Interviewer: The target is a peptidase A2 domain-containing protein from Xanthomonadales: MHGVDLGFQVRGDGQRSMHFPSMPMTVAGEELHVLLDTGATATLGEDAAAVFGLPAGTPVGTSFIEREVFERWAAAHPEWRVLGRGDALRGQSFRMIEVPELVIGGLAIGPVWFTERPPGAFQKYMASMMDRPTWGALGGSAFRHVRMVVDYPAARAWFSPGPKPTR

The starting binder is a nanobody: EVQLVESGGGVVQPGRSLRLSCAASGFTLSDDNMHWVRQAPGKGLEWIGNINSEGNTDYNPSLKSLVTISRDDSTNTLYLQMNSLRAEDTAIYYCARSARFSLYWEYWGKGTLVTVSS

The two are predicted to dock like this:
Amino acid sequence: MHGVDLGFQVRGDGQRSMHFPSMPMTVAGEELHVLLDTGATATLGEDAAAVFGLPAGTPVGTSFIEREVFERWAAAHPEWRVLGRGDALRGQSFRMIEVPELVIGGLAIGPVWFTERPPGAFQKYMASMMDRPTWGALGGSAFRHVRMVVDYPAARAWFSPGPKPTR
Amino acid sequence: EVQLVESGGGVVQPGRSLRLSCAASGFTLSDDNMHWVRQAPGKGLEWIGNINSEGNTDYNPSLKSLVTISRDDSTNTLYLQMNSLRAEDTAIYYCARSARFSLYWEYWGKGTLVTVSS
């Protein structure tokens, strides 16, 4: 059984002030905290559309990573596949990177496509609603590799290998 | 082109009510999860609540008794009703859109300022 603790922002009285779960993941030996976000969606740009075999503009499940981490991964791992026009947000094109393997709850999964998001998207804007700073989000591109059970009252999630979908 | 435009802000006395609007274009409100958030001067963002594609609402527990989120699908407009306003409710109020079942907010309006002052 591969479990992680979910983090939620709480008030001084211990009640949750937000419903935004953080979770840990490990990529290439580095632990990062991310939003658990099963609905994370990219709108395919031209390069990603070609790779995914779908029309440009098609919404697909993804995961997100802030630019600073994206660039660190791409620099450290030139063999990881990078797509220049991965998705579009507010008239801008963002990159995608294929992470071959990451670890959640001690379970190795992959490959996982991450869609770049601009500086501050998670460290600044989302951080005020999270229990801790996060660098991105894990979504359908990760969870397709697992069966997932989320225990919201207990603030835990559990993963096992297999065809997903998300639960 | 997706756009969100908030309106209805202004100066209001404590104890009064105010309704904010968010006009959406480039998508159908009922297809996505829509949020209201606010940012008080010098503070981080505070989530107020959301309305999902099925019309169900969920609220920040500390604000639940003071706010109501609704939408009008015929005008593609999202609303935030705020009651019993206090000085601490002074903030820029934003509407935001996320994909269905997503907590990441892809599109934001430019905000509307609410100042609660005697």
């Amino acid at each position: 059984m591969h479990g992680v603790d979910l983090g939620f922002q709480v008030r001084g009285d211990g009640q949750r002030s937000m419903h935004f779960p953080s979770m840990p993941m490990t990529v290439a030996g580095e632990e990062l905290h991310v939003l658990l976000d099963t609905g994370a969606t990219a709108t395919l740009g031209e390069d990603a559309a070609a790779v995914f075999g779908l029309p440009a503009g098609t919404p697909v499940g993804t995961s997100f990573i802030e630019r600073e981490v994206f660039e660190r991964w791409a620099a450290a791992h030139p063999e990881w596949r990078v797509l220049g026009r991965g998705d579009a947000l507010r008239g801008q094109s963002f990159r995608m990177i294929e992470v071959p393997e990451l670890v959640i709850g001690g379970l190795a999964i992959g490959p996982v496509w991450f869609t770049e998001r601009p500086p501050g998207a998670f460290q600044k804007y989302m951080a005020s609603m999270m229990d801790r700073p996060t660098w991105g989000a894990l979504g359908g591109s990760a969870f397709r590799h697992v069966r997932m059970v989320v225990d919201y009252p207990a603030a835990r999630a559990w993963f096992s290998p297999g065809p997903k979908p998300t639960r | 082109e997706v756009q969100l435009v908030e309106s209805g802000g202004g100066v209001v006395q404590p104890g009064r009510s105010l309704r904010l609007s968010c006009a959406a274009s480039g998508f159908t409100l009922s297809d996505d999860n829509m949020h209201w958030v606010r940012q008080a001067p010098g503070k981080g963002l505070e989530w107020i609540g959301n309305i999902n594609s099925e019309g169900n609402t969920d609220y920040n527990p500390s604000l639940k008794s003071l706010v109501t989120i609704s939408r009008d699908d015929s005008t593609n407009t999202l609303y935030l009703q705020m009651n019993s306003l206090r000085a601490e409710d002074t903030a820029i109020y934003y509407c935001a859109r996320s994909a269905r079942f997503s907590l990441y907010w892809e599109y934001w309006g430019k905000g509307t300022l609410v100042t609660v002052s005697s």

Where do they meet?

Designer: Every structure and binding effect here is computed, not measured. Numbering is sequential along each chain, not by antibody convention. The binder's CDR3 loop hydrogen-bonds to target Asp37 and Gly39 amid hydrophobic residues, while its framework rests against target Met18, His19 and Phe20.

Interviewer: With that nanobody as the baseline, what does Glu106→Arg do?

Designer: Glu106 lies against target Leu89, its backbone hydrogen-bonded to Arg90. Predicted binding is sharply reduced, and no reliable pose emerges. Target Arg90 and Arg117 may repel the added positive charge.

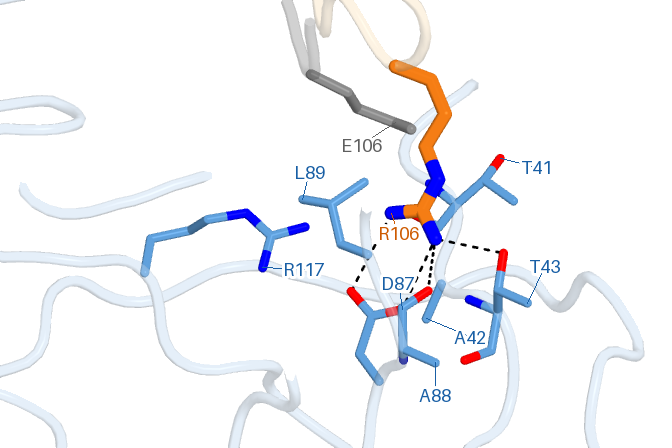
Glu106→Arg near target Leu89 and Arg117, with the old side chain gray, the new one orange and target residues blue. In every panel, a dashed line is a polar contact in that particular model; the text follows the consensus of the predictions, so the two can differ.

Interviewer: What about Ala99→Thr, Phe101→Ser and Tyr104→Phe together?

Designer: Ala99 grazes target Gly39 and Thr41, Phe101 shares a backbone hydrogen bond with that glycine, and Tyr104 nestles against target Phe64, Arg117, Ala121 and Phe122. The combination is predicted to destabilize the complex greatly. Its placement is uncertain, and no single mutation can be blamed.

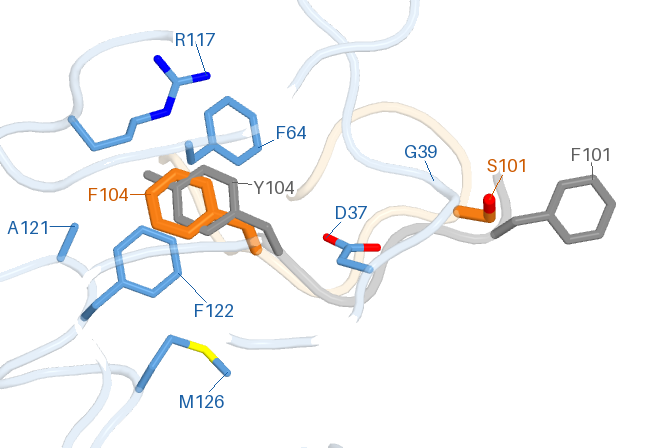
Tyr104→Phe and Phe101→Ser near target Gly39, Phe64 and Phe122.

Interviewer: And Leu103→Val, Glu106→Val and Tyr107→Gly?

Designer: Leu103 touches target Phe20 and Leu35, its backbone bonded to Asp37; the other two meet target Leu89 and Arg90. Predicted binding is much reduced, with no dependable pose. Shortening three side chains may remove too much packing.

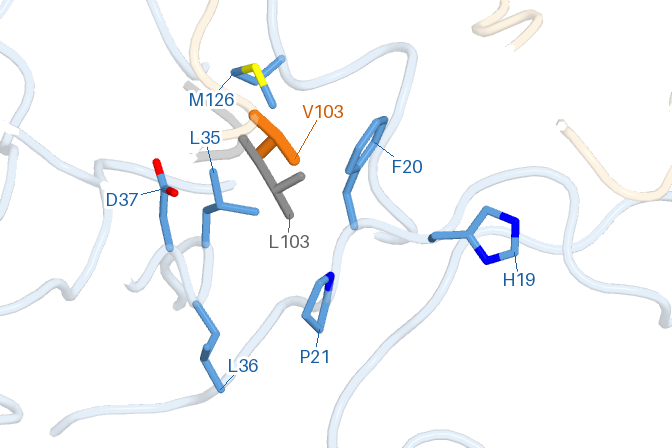
Leu103→Val near target Phe20, Leu35 and Asp37.

Interviewer: How does Ser102→Arg fare?

Designer: Ser102 hydrogen-bonds to target Asp37 and sits against Gly39. Arginine is predicted to destabilize the complex severely. The mutant cannot be placed reliably, but arginine is probably too bulky here, despite complementing the aspartate's charge.

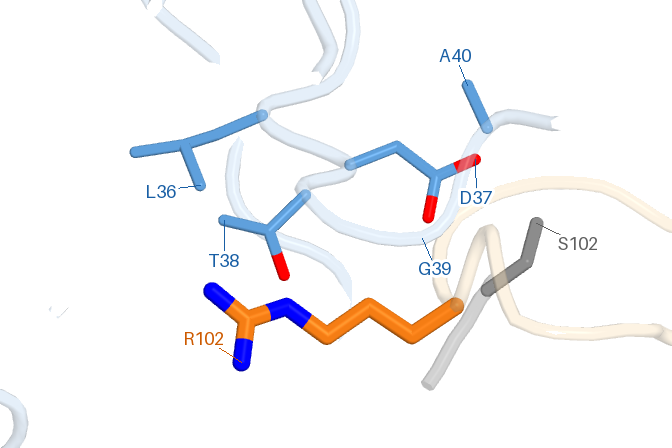
Ser102→Arg overlaid on the baseline pose, near target Asp37 and Gly39.

Interviewer: What about Asp58→Leu, in CDR2?

Designer: Asp58 hydrogen-bonds to target His19. Predicted binding is reduced, though less drastically. The new contacts are uncertain; a greasy side chain may suit this polar spot poorly.

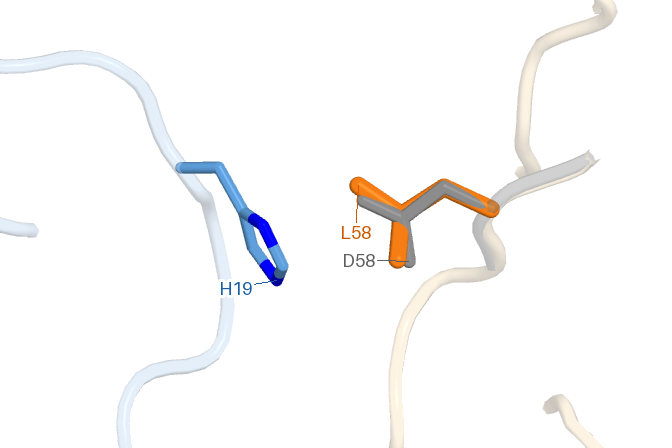
Asp58→Leu overlaid on the baseline pose, near target His19.

Interviewer: And Tyr104→Lys?

Designer: The tyrosine's neighbors include target Phe64, Phe122 and Arg117. Predicted binding falls steeply, leaving no trustworthy pose. Lysine presumably sacrifices ring packing while bringing positive charge toward that arginine.

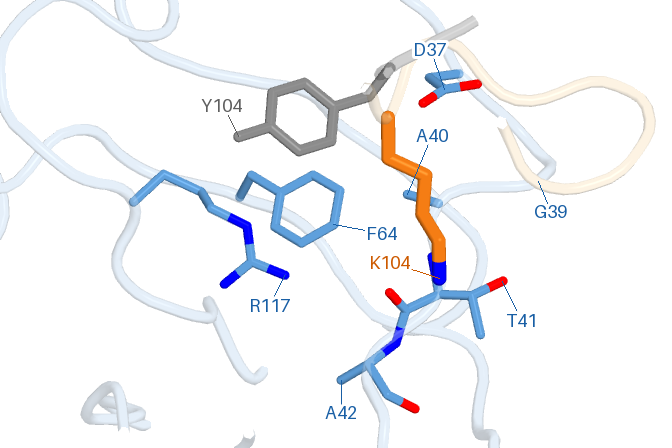
Tyr104→Lys overlaid on the baseline pose, near target Phe64 and Arg117.

Interviewer: What happens with Trp105→Pro?

Designer: Trp105 rests on target Phe20 and Met129. Predicted binding is essentially unchanged, and the baseline stays. Proline only brushes target Met126, while the Phe101 bond to target Gly39 and Tyr104 packing against target Arg117 disappear. The contacts don't explain this tolerance.

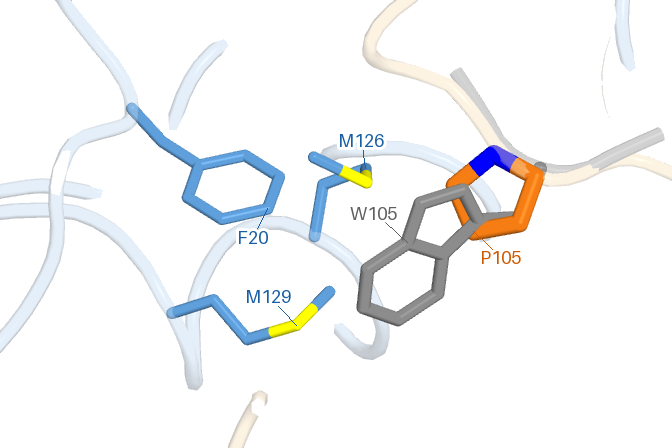
Trp105→Pro near target Phe20, Met126 and Met129.

Interviewer: And Arg100→Thr?

Designer: Arg100 makes only glancing contact with target Gly39. The mutation is predicted to destabilize the complex strongly, and no clear pose remains. So slight a contact cannot explain that; perhaps arginine supports the loop's shape.

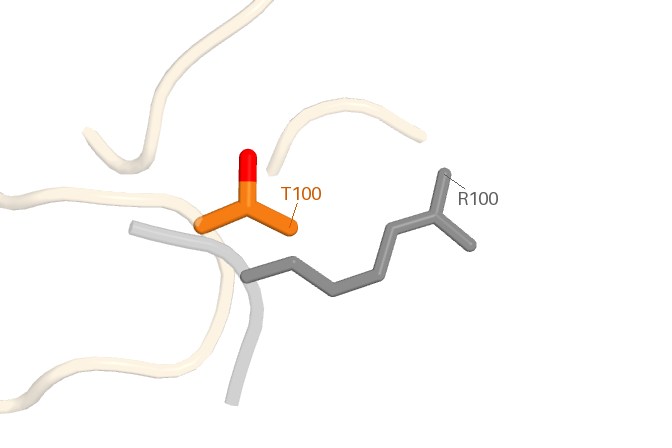
Arg100→Thr, with no target residue close enough to draw.

Interviewer: How about Ser102→Asp, Glu106→Val and Tyr107→Phe?

Designer: The serine bonds to target Asp37, and the other two lie along target Leu89 and Arg90. Predicted binding is greatly reduced, with the pose unresolved. The two aspartates might repel each other, though this mutant doesn't isolate that effect.

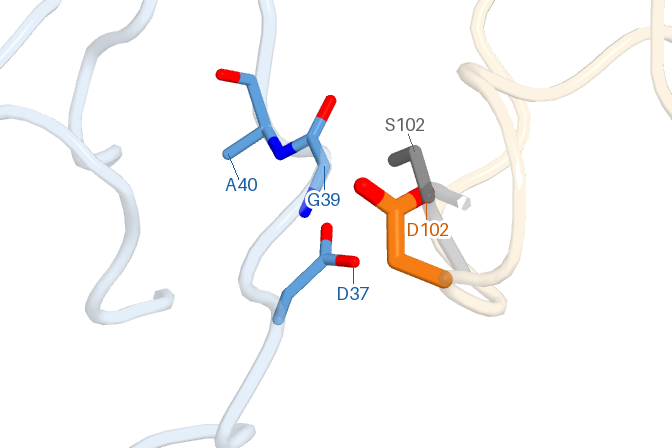
Ser102→Asp overlaid on the baseline pose, near target Asp37 and Gly39.

Interviewer: What does Leu103→Pro do?

Designer: Leucine meets target Phe20 and Leu35 through its side chain, and Asp37 through its backbone. Proline is predicted to destabilize the complex badly. No pose is reliable, but proline has less reach and no backbone NH, so both interactions could suffer.

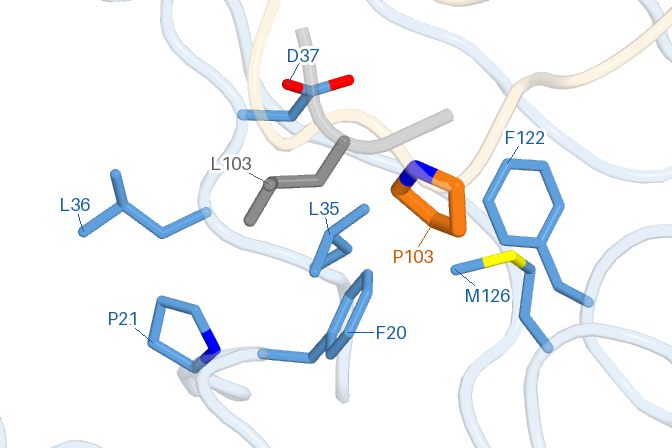
Leu103→Pro overlaid on the baseline pose, near target Phe20, Leu35 and Asp37.

Interviewer: And Tyr104→Val?

Designer: That replaces the ring lying against target Phe64 and Phe122. Predicted binding is heavily reduced, without a credible pose. Valine is hydrophobic, but probably too short to span this patch.

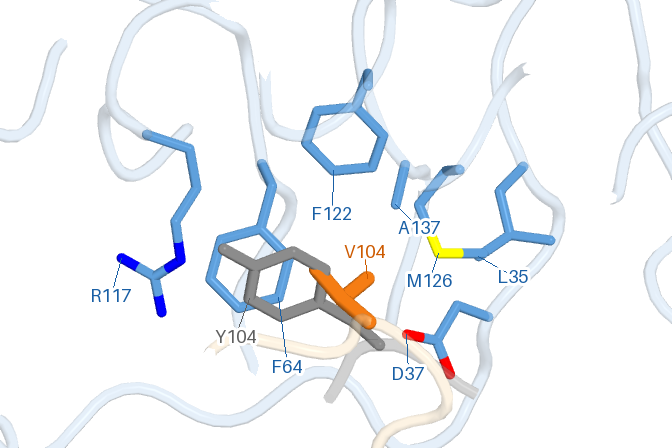
Tyr104→Val near target Phe64, Arg117 and Phe122.

Interviewer: What about Ala99→Gly?

Designer: Alanine just skims target Gly39 and Thr41. Predicted binding is about the same, so alanine stays. Glycine makes no lasting contact, while binder Pro61 gains packing against target Ser17, and Trp105 against target Met126. The methyl group seems dispensable.

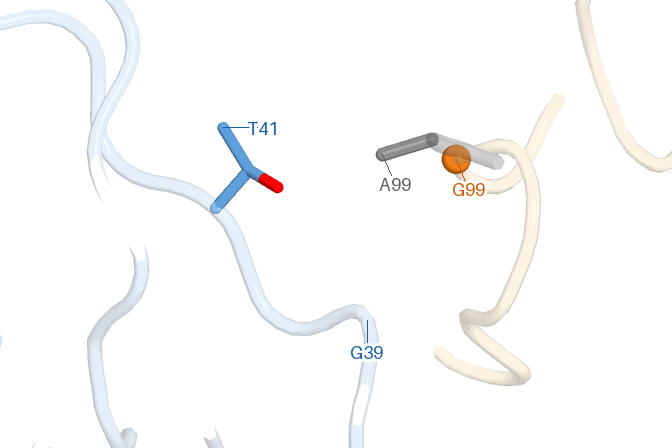
Ala99→Gly near target Gly39 and Thr41.

Interviewer: And Tyr107→Asp?

Designer: Tyr107 leans on target Leu89 and Arg90. Predicted binding is improved, making this mutant the baseline. Aspartate only grazes target Arg90, and binder Glu106 loses its backbone bond to that residue. The gain may be electrostatic, from negative charge near the target's arginines.

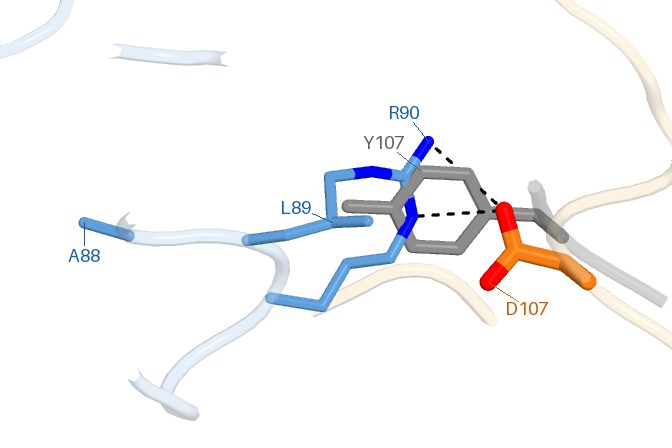
Tyr107→Asp near target Leu89 and Arg90.

Interviewer: How does Asp32→Tyr, in CDR1, compare?

Designer: Asp32 has no persistent target contact. The mutation is predicted to stabilize the complex, and it joins the baseline. Tyrosine makes no steady contact either; Tyr104 loses packing against target Ala121, and Glu106 loses a salt bridge that the previous baseline made to target Arg117. These contacts leave the gain unexplained.

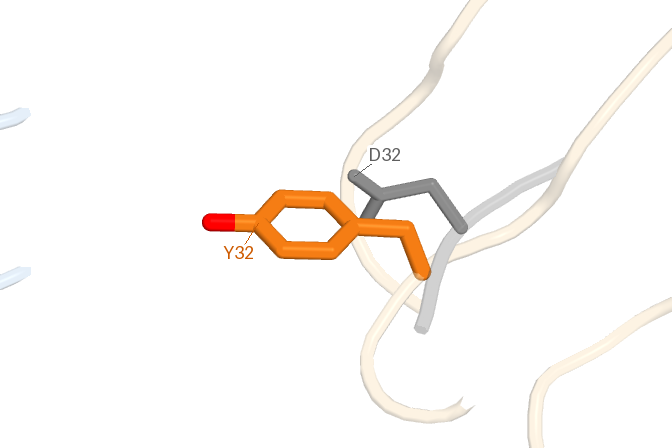
Asp32→Tyr, with no target residue close enough to draw.

Interviewer: What does Trp105→Pro do on this baseline?

Designer: Tryptophan now touches target Phe20, Met126 and Met129. This time predicted binding is sharply reduced. Proline's backbone bonds to target Tyr125, which binder Tyr104 also reaches, and binder Glu46 and Asn60 pick up target Met18 and Ser17, respectively. However, framework Leu45 loses its bond to target Ser128, and Trp47 its packing against target Met129. Tolerance for proline apparently depends on the surrounding sequence.

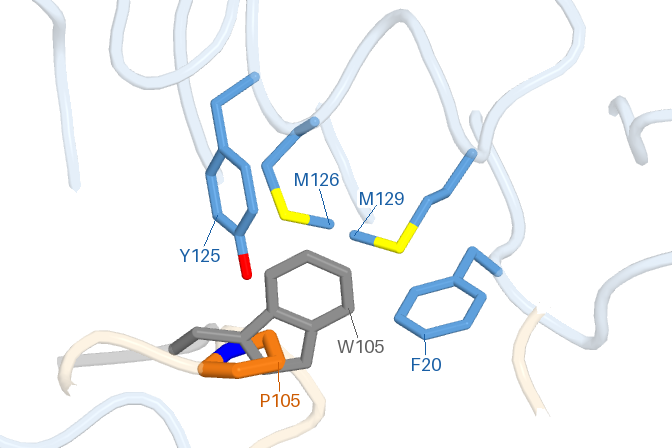
Trp105→Pro near target Phe20, Tyr125, Met126 and Met129.

Interviewer: And Leu103→Ile?

Designer: Leucine still contacts target Phe20, Leu35 and Asp37. Its isomer is predicted to destabilize the complex greatly. Isoleucine keeps those contacts, although binder Trp105 loses target Met126. That hardly explains so large an effect; branching beside the backbone may fit poorly.

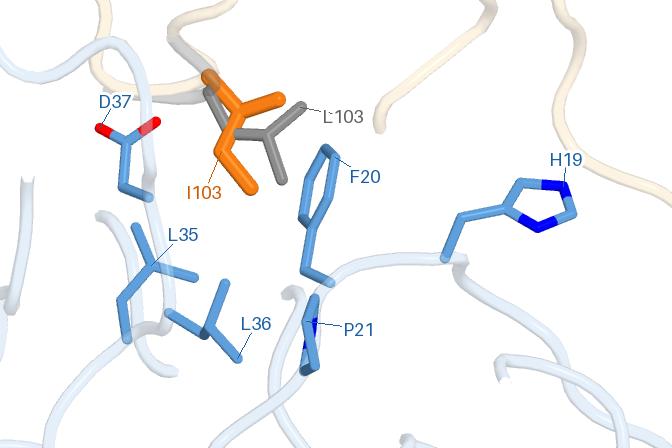
Leu103→Ile near target Phe20, Leu35 and Asp37.

Interviewer: What about Trp105→Lys?

Designer: Tryptophan covers target Phe20, Met126 and Met129. Predicted binding is much reduced. Lysine retains only Met129, and binder Asp58 loses its bond to target His19. Binder Val2 and Tyr104 gain packing against target Arg90 and Ala121, respectively, but binder Arg97 approaches the like-charged Arg90. That repulsion, plus a charge on a hydrophobic patch, could be responsible.

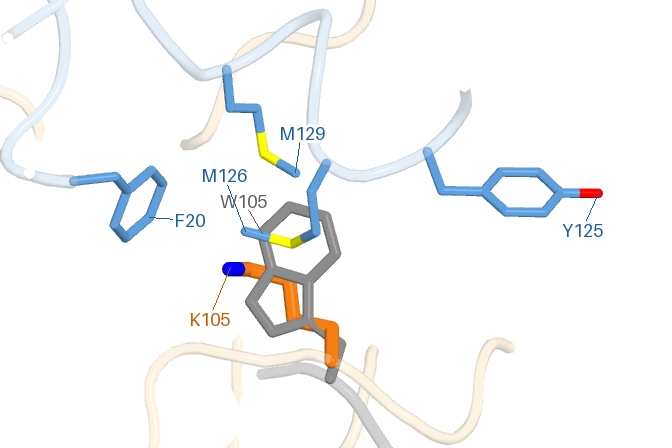
Trp105→Lys near target Phe20, Met126 and Met129.

Interviewer: And Asp58→Asn, Phe101→Gly and Trp105→Met together?

Designer: Asp58 bonds to target His19, Phe101 to target Gly39, and Trp105 covers that same hydrophobic patch. Predicted binding is improved, and all three enter the baseline. Asn58 has no steady contact, Gly101 preserves the backbone bond, and Met105 lies against target Phe20 and Met129. Framework Val37 now reaches target Met129, while Tyr104 adds a backbone bond to target Asp37 and regains Ala121. Smaller side chains may let the loop settle closer, but no mutation earns the credit alone.

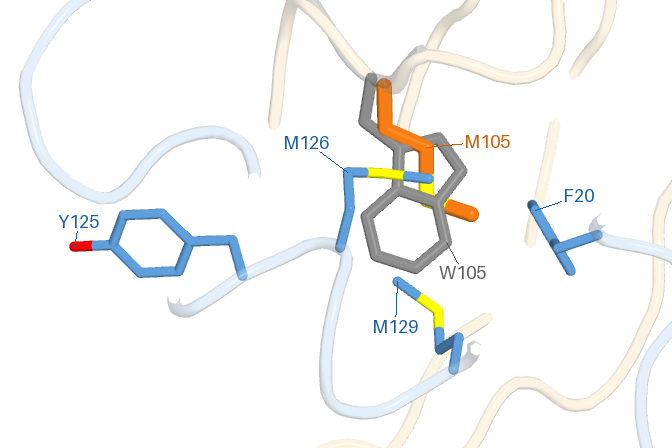
Trp105→Met near target Phe20 and Met129.

Interviewer: Which design ranks highest overall?

Designer: The one carrying Asp32→Tyr, Asp58→Asn, Phe101→Gly, Trp105→Met and Tyr107→Asp, whose predicted binding is greatly improved over the start: EVQLVESGGGVVQPGRSLRLSCAASGFTLSDYNMHWVRQAPGKGLEWIGNINSEGNTNYNPSLKSLVTISRDDSTNTLYLQMNSLRAEDTAIYYCARSARGSLYMEDWGKGTLVTVSS

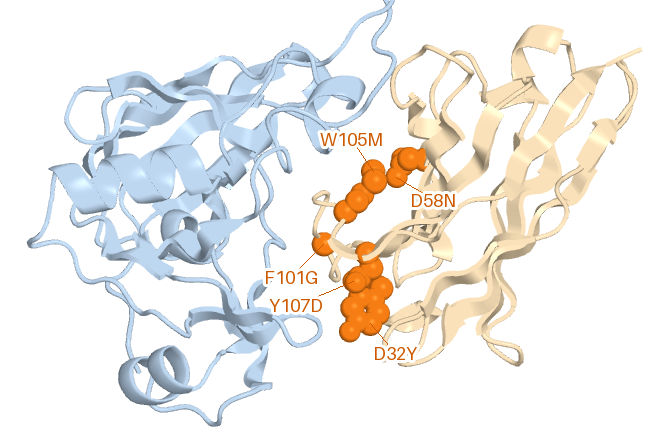
The whole final complex, with the target pale blue, the binder pale orange and side chains differing from the start as orange spheres.

Interviewer: What does this target want from a binder?

Designer: The predictions favor a CDR3 anchored to target Asp37 and Gly39 by backbone hydrogen bonds and a small, polar Ser102; position 101 makes its bond even without a side chain. They favor leucine specifically at 103, against target Phe20 and Leu35, and tyrosine at 104, against target Phe64 and Phe122. Position 105 suits a hydrophobic residue such as methionine, sharing target Met129 with framework Val37 and Trp47.

Acidic residues are favored at 106 and 107, which form modelled salt bridges to target Arg117 and Arg90 in the best design. Binder Arg100 and Tyr32 are preferred despite little or no contact. The predictions argue against bulk at 102, proline or isoleucine at 103, valine at 104, leucine at 58 and positive charge at 104 through 106, and they make proline at 105 a risk.